A phenylalanine on a helix, with an aspartate on either side of it in the sequence, marks the site on our target, the antitoxin SocA-like Panacea domain-containing protein. The binder is an antibody Fv, numbered sequentially along each chain. Structures and effects on binding are a model's presumably reasonable guesses, and none is measured.

Target: MKQKERLKWFCNEILRRKLSLDDFDDKLIIQKAVYIAQKLGMDFNYNFGWHVRGVYSSALTVDIYEINDQDLEYSPSPKEREIAEKLLTIRNVFGHISRTFELISTVMYAREDRGMKDSEITEFVKIVKPWFSEKEIERAIQESYKLN

Starting design: VH: EVQLQESGPSLVKPSQTLSLTCSVTGDSSRSSPVSWIRKFPGNKLEYMGYIYYDIVFIYHPSLKSRISITRDTSKNQHYLQLSSVTTEDTATYYCANIDQGYWGEGTLVTVSA VL: DIVLTQSPATLSVTPGDSVSLSCRASQSDDILIHWYQQKSHESPRLLIKYRKKRHSGIPSRFSGSGSGTDFTLSINSVETEDFGMYFCQQDNEGIYTFGGGTKLEIK

The two are predicted to dock like this:
């Protein structure tokens, strides 16, 4: 099984640099990006729950810690590369990669895990993540549809 | 290397607002959270919240209505305000970059009539 | 809410003894535990990050272990400078929960 090799490739691809465990930004980005990738069909088999900063998997954090210093090689499939390119296309929509993936993953959670309609998503995100404006949330809903 | 330094009054009266400043040097604090932690007289540590960019998270629901965490990026300073204090808020207050293990020296704040 | 329970509350030892400090989490998650030392009138000092990774400058007599809900800080051959408070802390995406501490004191 090459799940850890794929994970390391994916982390480096999304960050465009080597992941740093001392960087809160990198850790937050990877949690959200892996969640989004799984919803798009790149299944790493992580179970994500709803945590205080949104979707989170502690097993993913443990795996990142274990692979961080390993030299792992991976050759992605065309579909895996396509999914990574979709995330790279949107990664800076809201000025910061972490802010973008936090909001996009929250919107996808609301729609796909909770079954919310777009109007319900806006209200949900306003309540659980009050640091995002209504305009940002509406934009994120639109951007999340572009990923499909 | 990152250095953090807390400053503010050492004595605050009940019902007033406690205001503290954290000055950060030697770090680009924009990409890392600055956290506020307090240690009560019985050596109990309590995580209060953090600011990350302009995103604020307050850990305890009981603090949400009383706490404000803000920053001024041009001064590389972070601020904690805690309103309606009681003697139970007496503690040593720290600011820290938890992810990298850097803590300020702490400042003791006593709430007393 | 994850509660971290440290035991014992106080541990009295003679310099040269080897000791183990316990930190137990209330929930069975894959939790990464950090360990701190705090001496009187000092700021907390990071010792161990991510269960077992020693922070820069920390002597090799300190080591961390454990998984699941049970975590241990070990000090091989305690030195006089090691007396003080020890805290475990969990880190779940910016949620920092601290244990109640273990006081390591001279016998």
């Amino acid at each position: 099984m090459k799940q850890k090799e794929r994970l390391k490739w994916f982390c480096n691809e999304i960050l465009r640099r080597k992941l740093s465990l001392d960087d809160f930004d990198d850790k937050l980005i990877i949690q959200k990006a892996v969640y989004i990738a799984q919803k798009l069909g790149m299944d790493f088999n992580y179970n994500f729950g709803w945590h205080v900063r949104g979707v989170y998997s502690s097993a993913l954090t443990v795996d990142i810690y274990e692979i961080n210093d390993q030299d792992l090689e991976y050759s992605p499939s065309p579909k895996e590369r396509e999914i990574a390119e979709k995330l790279l296309t949107i990664r800076n929509v809201f000025g910061h990669i972490s802010r973008t993936f936090e909001l996009i993953s929250t919107v996808m959670y609301a729609r796909e895990d909770r079954g919310m309609k777009d109007s319900e998503i806006t209200e949900f995100v306003k309540i659980v993540k009050p640091w995002f404006s209504e305009k940002e949330i509406e934009r994120a809903i639109q951007e999340s549809y572009k990923l499909n | 290397e990152v250095q953090l330094q807390e400053s503010g009054p050492s004595l605050v009266k009940p019902s007033q607002t406690l205001s503290l400043t954290c000055s950060v040097t030697g770090d680009s604090s924009r990409s890392s959270p600055v956290s506020w932690i307090r240690k009560f007289p019985g050596n109990k540590l309590e995580y209060m919240g953090y600011i990350y960019y302009d995103i604020v998270f307050i850990y305890h629901p009981s603090l949400k209505s009383r706490i404000s965490i803000t920053r001024d990026t041009s001064k590389n300073q972070h601020y904690l305000q805690l309103s309606s204090v009681t003697t139970e808020d007496t503690a040593t207050y720290y600011c820290a970059n938890i992810d990298q293990g850097y803590w300020g020296e702490g400042t003791l704040v006593t709430v007393s009539a | 809410d994850i509660v971290l329970t440290q035991s014992p509350a106080t541990l009295s030892v003679t310099p040269g003894d080897s000791v183990s400090l316990s930190c137990r989490a209330s929930q069975s998650d894959d939790i990464l535990i950090h360990w701190y030392q705090q001496k009187s009138h000092e700021s907390p000092r990071l010792l161990i990050k991510y269960r077992k990774k020693r922070h820069s400058g920390i002597p090799s007599r300190f080591s961390g272990s454990g998984s699941g809900t049970d975590f241990t800080l070990s000090i091989n051959s305690v030195e006089t400078e090691d007396f003080g408070m020890y805290f475990c802390q969990q880190d779940n995406e910016g949620i920092y929960t601290f244990g109640g501490g273990t006081k390591l004191e001279i016998k």

That phenylalanine is Phe24. Binder residues are marked heavy or light, and unmarked residues belong to the target. Each design is compared with the reference, the best so far.

What happens with heavy Ser31 to Gly and light Glu93 to Asp?

Prediction: binding is stronger, and this becomes the reference. Light Glu93 forms a salt bridge with Lys32 and rests on Tyr56. The shorter Asp keeps Tyr56 and trades the bridge for packing on Arg53 and a hydrogen bond to its backbone. Heavy 31 only grazes the target either way, though neither edit is tested alone.

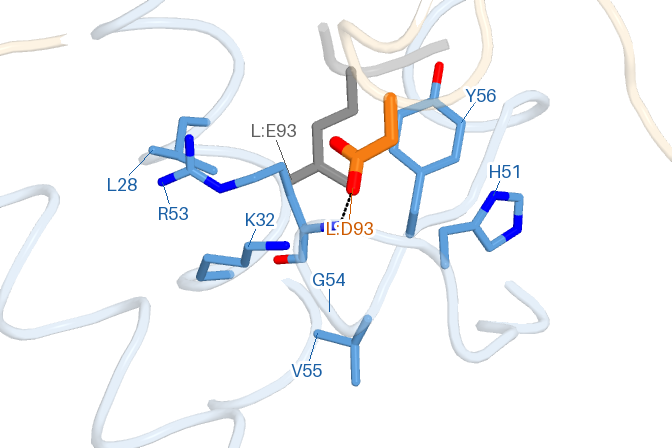
Light Glu93 to Asp near Lys32, Arg53 and Tyr56, with the old side chain gray, the new one orange and target residues blue. Throughout, dashed lines are the polar contacts of just the one model drawn; only those that persist from model to model count as bonds in the text.

What about light Tyr50 to Ser, with light Asp93 back to Glu?

Prediction: affinity is far lower, and the reference stays. The model cannot place this binder reliably, so its contacts are unknown. Losing the tyrosine's hydrogen bond to Lys27 and its packing on Tyr65 is a plausible cause, but the reversal may contribute.

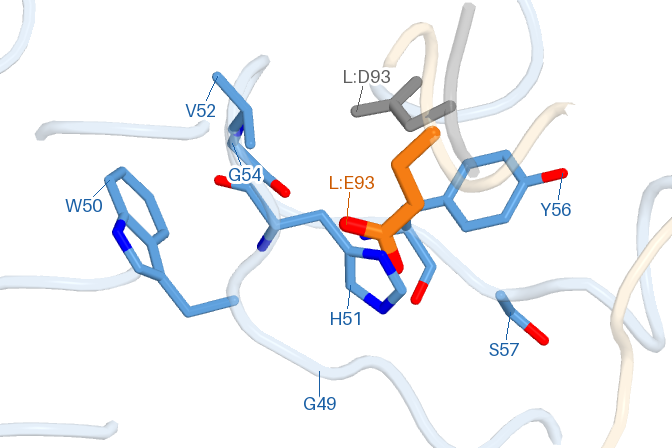
Light Asp93 to Glu, laid onto the earlier pose, near His51 and Tyr56.

How does heavy Tyr52 to His fare?

Prediction: the modelled interface improves, giving a new reference. In this CDR-H2 position, Tyr lies against Phe24, Asp25 and Leu28 and hydrogen-bonds to Asp25 and Ser98. His keeps Phe24 and bonds to Asp25 and Arg53, while heavy Tyr53 gains a bond to Asp25. A small ring able to both donate and accept hydrogen bonds seems suited to lying between opposite charges.

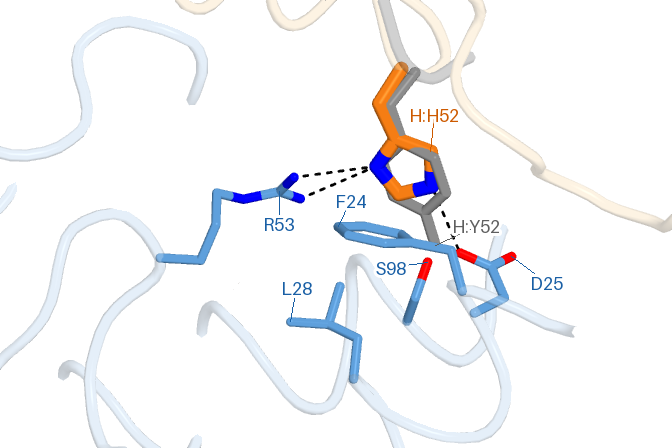
Heavy Tyr52 to His among Phe24, Asp25 and Arg53.

Suppose we combine heavy Asp99 to Asn with light Leu32 to Val?

Prediction: a loss, so both are dropped. Neutral Asn still touches Phe24 but forfeits the salt bridge to Lys27. The shorter Val retains Tyr65 and lets go of Thr61 and Val62. Either could be responsible.

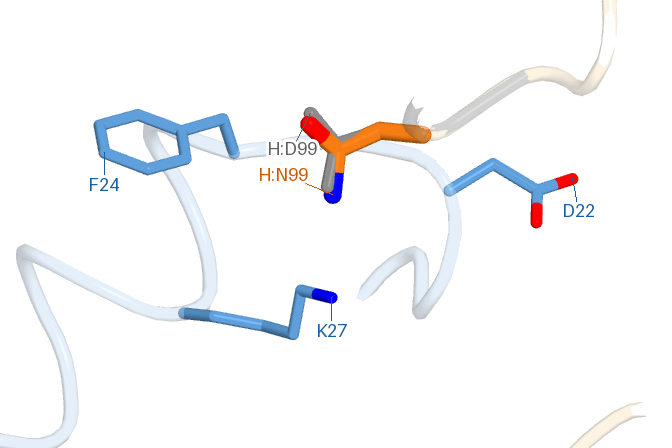
Heavy Asp99 to Asn beside Phe24 and Lys27.

What follows from heavy Pro33 to Ala, heavy Asp99 to Asn, light Asp93 to Asn and light Gly94 to Phe together?

Prediction: this is expected to be a stronger binder, and all four enter the reference. In CDR-L3, light Gly94 hardly reaches Phe24, whereas Phe nestles against Phe24, Lys27, Leu28, Arg53 and Tyr56. Light Asn93 adds hydrogen bonds to His51 and Tyr56, and heavy Tyr50 and light Tyr96 close in on Phe24. Heavy Ala33 keeps proline's contact there, while heavy Asn99 loses the salt bridge. Filling the space around Phe24 is an attractive explanation, but the credit belongs to the set.

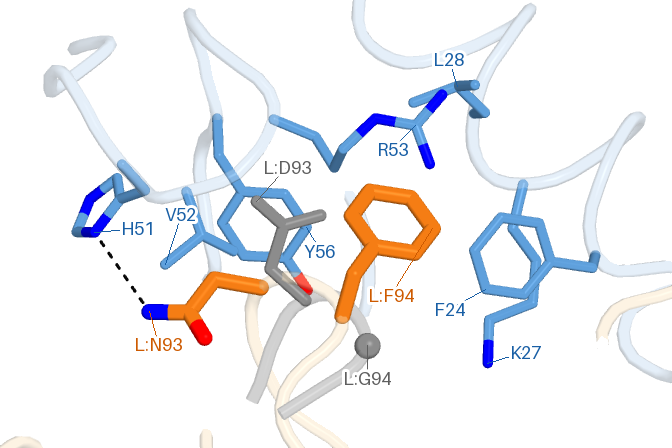
Light Asp93 to Asn and light Gly94 to Phe near Phe24, Leu28, His51 and Tyr56.

Where do heavy His52 to Trp and light Asp30 to Asn take us?

Prediction: binding is weaker, and the reference holds. Trp covers more surface, including Leu28 and Ser98, and light Asn30 extends from Ser58 to Ala59 and Val62. However, Arg53 loses its bond to heavy 52 and its contact with heavy Ile55. Polar fit may matter more here than bulk.

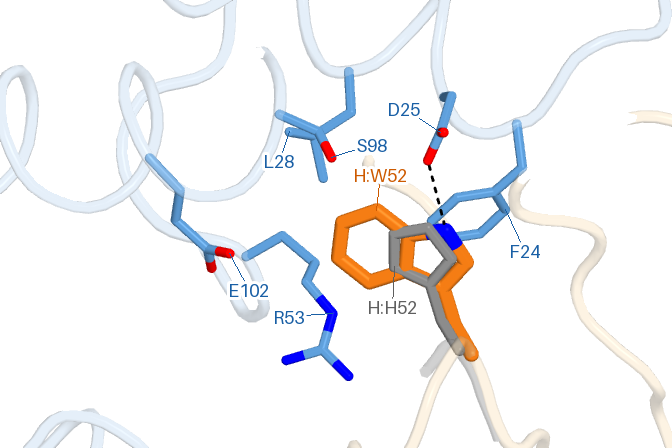
Heavy His52 to Trp near Phe24, Asp25, Leu28 and Arg53.

What of heavy Tyr50 to Trp, heavy Tyr53 to Pro, light Lys52 to Leu and light Lys53 to Pro?

Prediction: the modelled interface deteriorates sharply, and none is kept. Heavy Trp50 still meets Phe24 but lacks the hydroxyl that bonds to Arg53. Heavy Pro53 abandons Asp25 and His96, and light Pro53 gives up a salt bridge with Asp69. Light 52 remains peripheral. Several polar links vanish together, so blame cannot be divided.

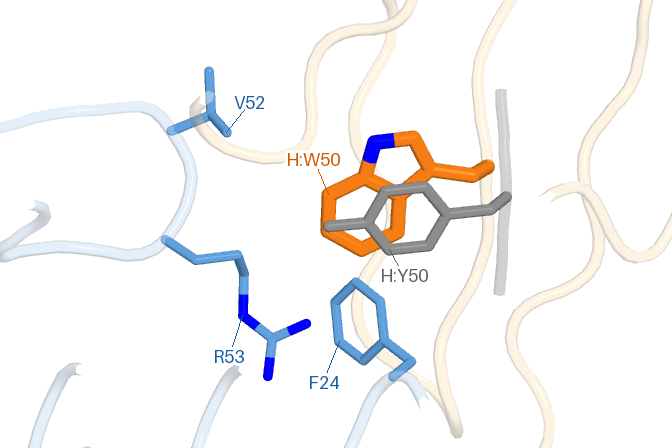
Heavy Tyr50 to Trp beside Phe24 and Arg53.

What does light Leu32 to Val do alone?

Prediction: affinity is essentially unchanged, and Leu stays. Val again keeps only Tyr65, while light His34 joins it there and heavy Asn99 bonds to Lys27. The Thr61 and Val62 contacts look replaceable. This hints that heavy Asp99 to Asn caused the earlier pair's loss, although the reference has since changed.

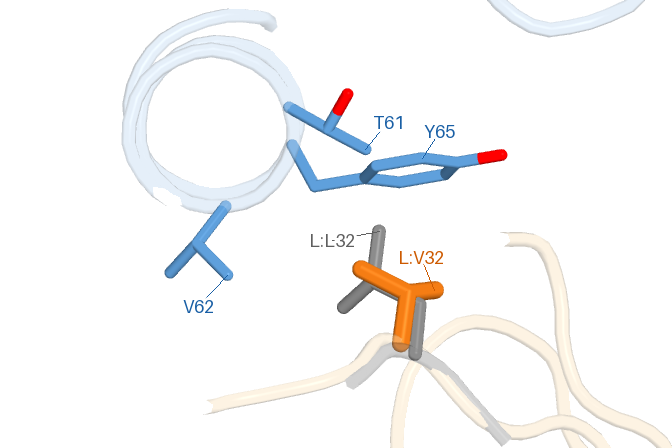
Light Leu32 to Val facing Thr61, Val62 and Tyr65.

And heavy Gly31 to Glu with heavy Tyr53 to Pro?

Prediction: a large loss, leaving the reference in place. Neither new residue holds a lasting contact. The tyrosine's links to Asp25 and His96 disappear, as does the bond from heavy His52 to Arg53. Both designs with this proline fare very poorly, suggesting that CDR-H2 needs the tyrosine or resists a constrained backbone, though the edit never appears alone.

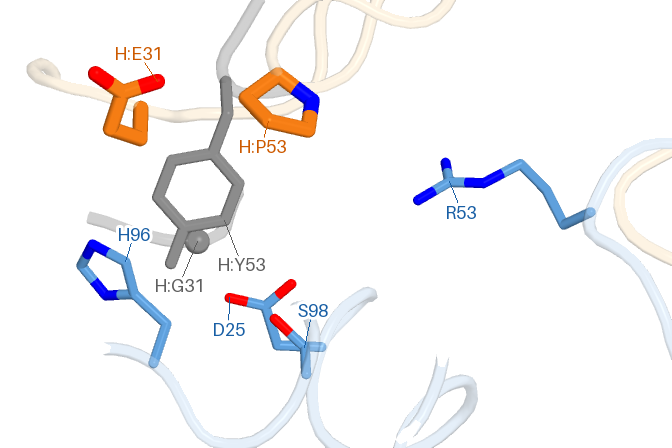
Heavy Tyr53 to Pro and heavy Gly31 to Glu near Asp25 and His96.

How about heavy Gly31 to Glu, heavy Phe57 to Tyr, light Arg51 to His and light Asp91 to Glu?

Prediction: affinity is lower, so we keep the reference. Heavy Tyr57 preserves the Val52 contact, light Glu91 preserves the Lys27 salt bridge, and light His51 loses a faint touch on Val62. Heavy Glu31 sits near Asp23 and Asp25, where like charges may repel. Heavy Arg30 gains a bridge to Asp23 but approaches the positive Arg17. Heavy His52 and Tyr53 lose bonds to Arg53 and Asp25 respectively, which may be the main cost.

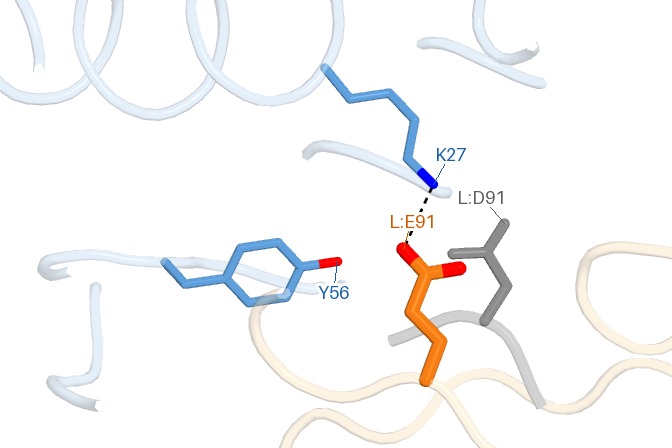
Light Asp91 to Glu beside Lys27 and Tyr56.

What comes of heavy Asn99 to Tyr?

Prediction: a weaker binder is expected, and Asn remains. Asn in CDR-H3 merely brushes the site, while Tyr presses on Asp22, Phe24 and Lys27. Light Tyr96 loses Phe24, so crowding is possible, but the contacts give no clear explanation.

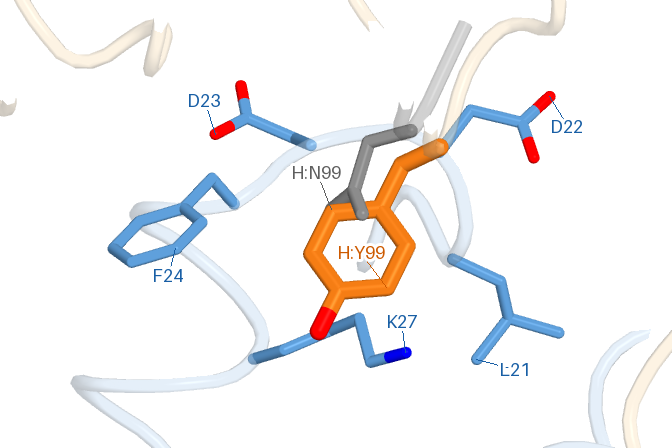
Heavy Asn99 to Tyr near Asp22, Phe24 and Lys27.

What if heavy Gly31 returns to Ser?

Prediction: binding is about the same, and Gly is retained. Gly skims Phe24 and Asp25, and Ser makes no stable contact. Neighbouring heavy Ser32 picks up a bond to Asp25, while light Tyr96 leaves Phe24. This indifference suggests that light Glu93 to Asp drove the first design's gain.

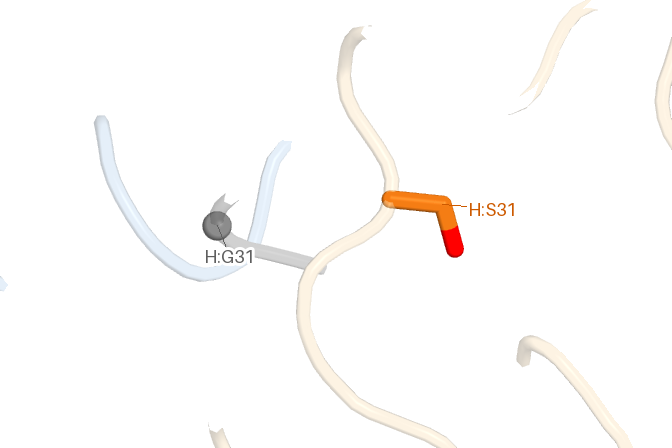
Heavy Gly31 to Ser, with the old binder laid onto the new pose and no target residue close enough to draw.

How does the interface respond to light Leu32 to Tyr?

Prediction: it deteriorates in the model, and the edit is discarded. Tyr keeps Val62 and Tyr65 but loses Thr61. Since Val gives up Thr61 harmlessly, the likelier problem is a large, rigid ring fitting poorly against this helix.

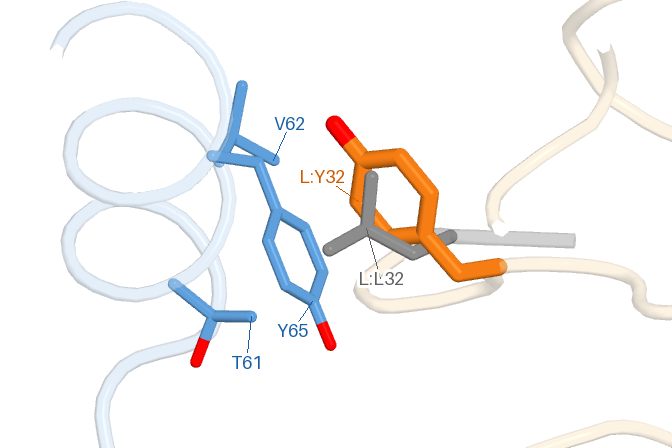
Light Leu32 to Tyr facing Thr61, Val62 and Tyr65.

What happens with light Arg51 to Trp?

Prediction: binding is weaker, so Arg stays. Arg scarcely reaches Val62, whereas Trp settles on it and light Leu32 loses that contact. Light Val32 does without it too, so the exchange alone does not explain the result.

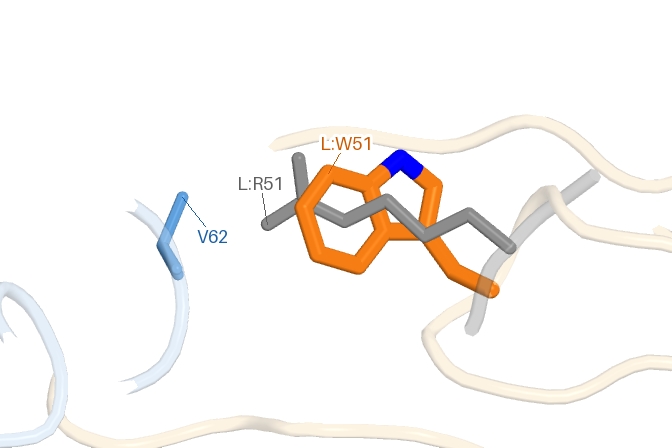
Light Arg51 to Trp beside Val62.

The best design is the fifth, with a confidently modelled interface and far stronger predicted binding than the start. It carries heavy Gly31, Ala33, His52 and Asn99, with light Asn93 and Phe94.

Final design: VH: EVQLQESGPSLVKPSQTLSLTCSVTGDSSRGSAVSWIRKFPGNKLEYMGYIHYDIVFIYHPSLKSRISITRDTSKNQHYLQLSSVTTEDTATYYCANINQGYWGEGTLVTVSA VL: DIVLTQSPATLSVTPGDSVSLSCRASQSDDILIHWYQQKSHESPRLLIKYRKKRHSGIPSRFSGSGSGTDFTLSINSVETEDFGMYFCQQDNNFIYTFGGGTKLEIK

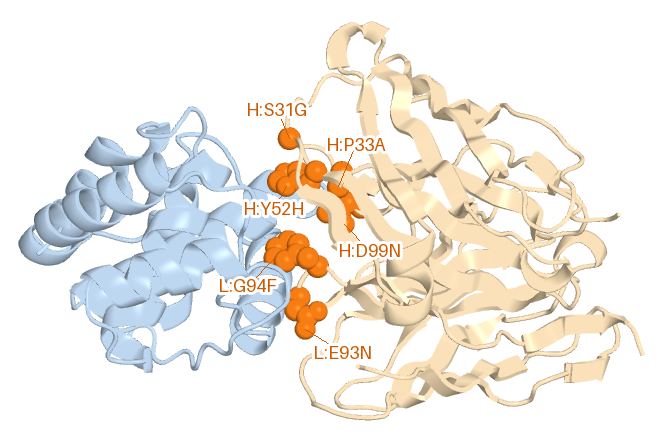
The whole final complex, target pale blue and binder pale orange, with side chains that differ from the start as orange spheres.

So what does this target want? The predictions favor enclosing Phe24 with rings, including heavy Tyr50 and light Phe94 and Tyr96. They favor hydrogen-bonding partners for Asp25 and Arg53, particularly the compact heavy His52, flanked by heavy Tyr50 and Tyr53. A short polar residue suits light 93, and a modest aliphatic one suits light 32. The preferred design also keeps light Tyr50 against Tyr65 and pairs light Asp91 with Lys27, light Lys49 with Asp22 and light Lys53 with Asp69.

The predictions argue against large aromatics at heavy 99, light 32 and light 51. Less certainly, because these come in combination, they disfavor Trp at heavy 52, Pro at heavy 53, Glu at heavy 31 and Ser at light 50.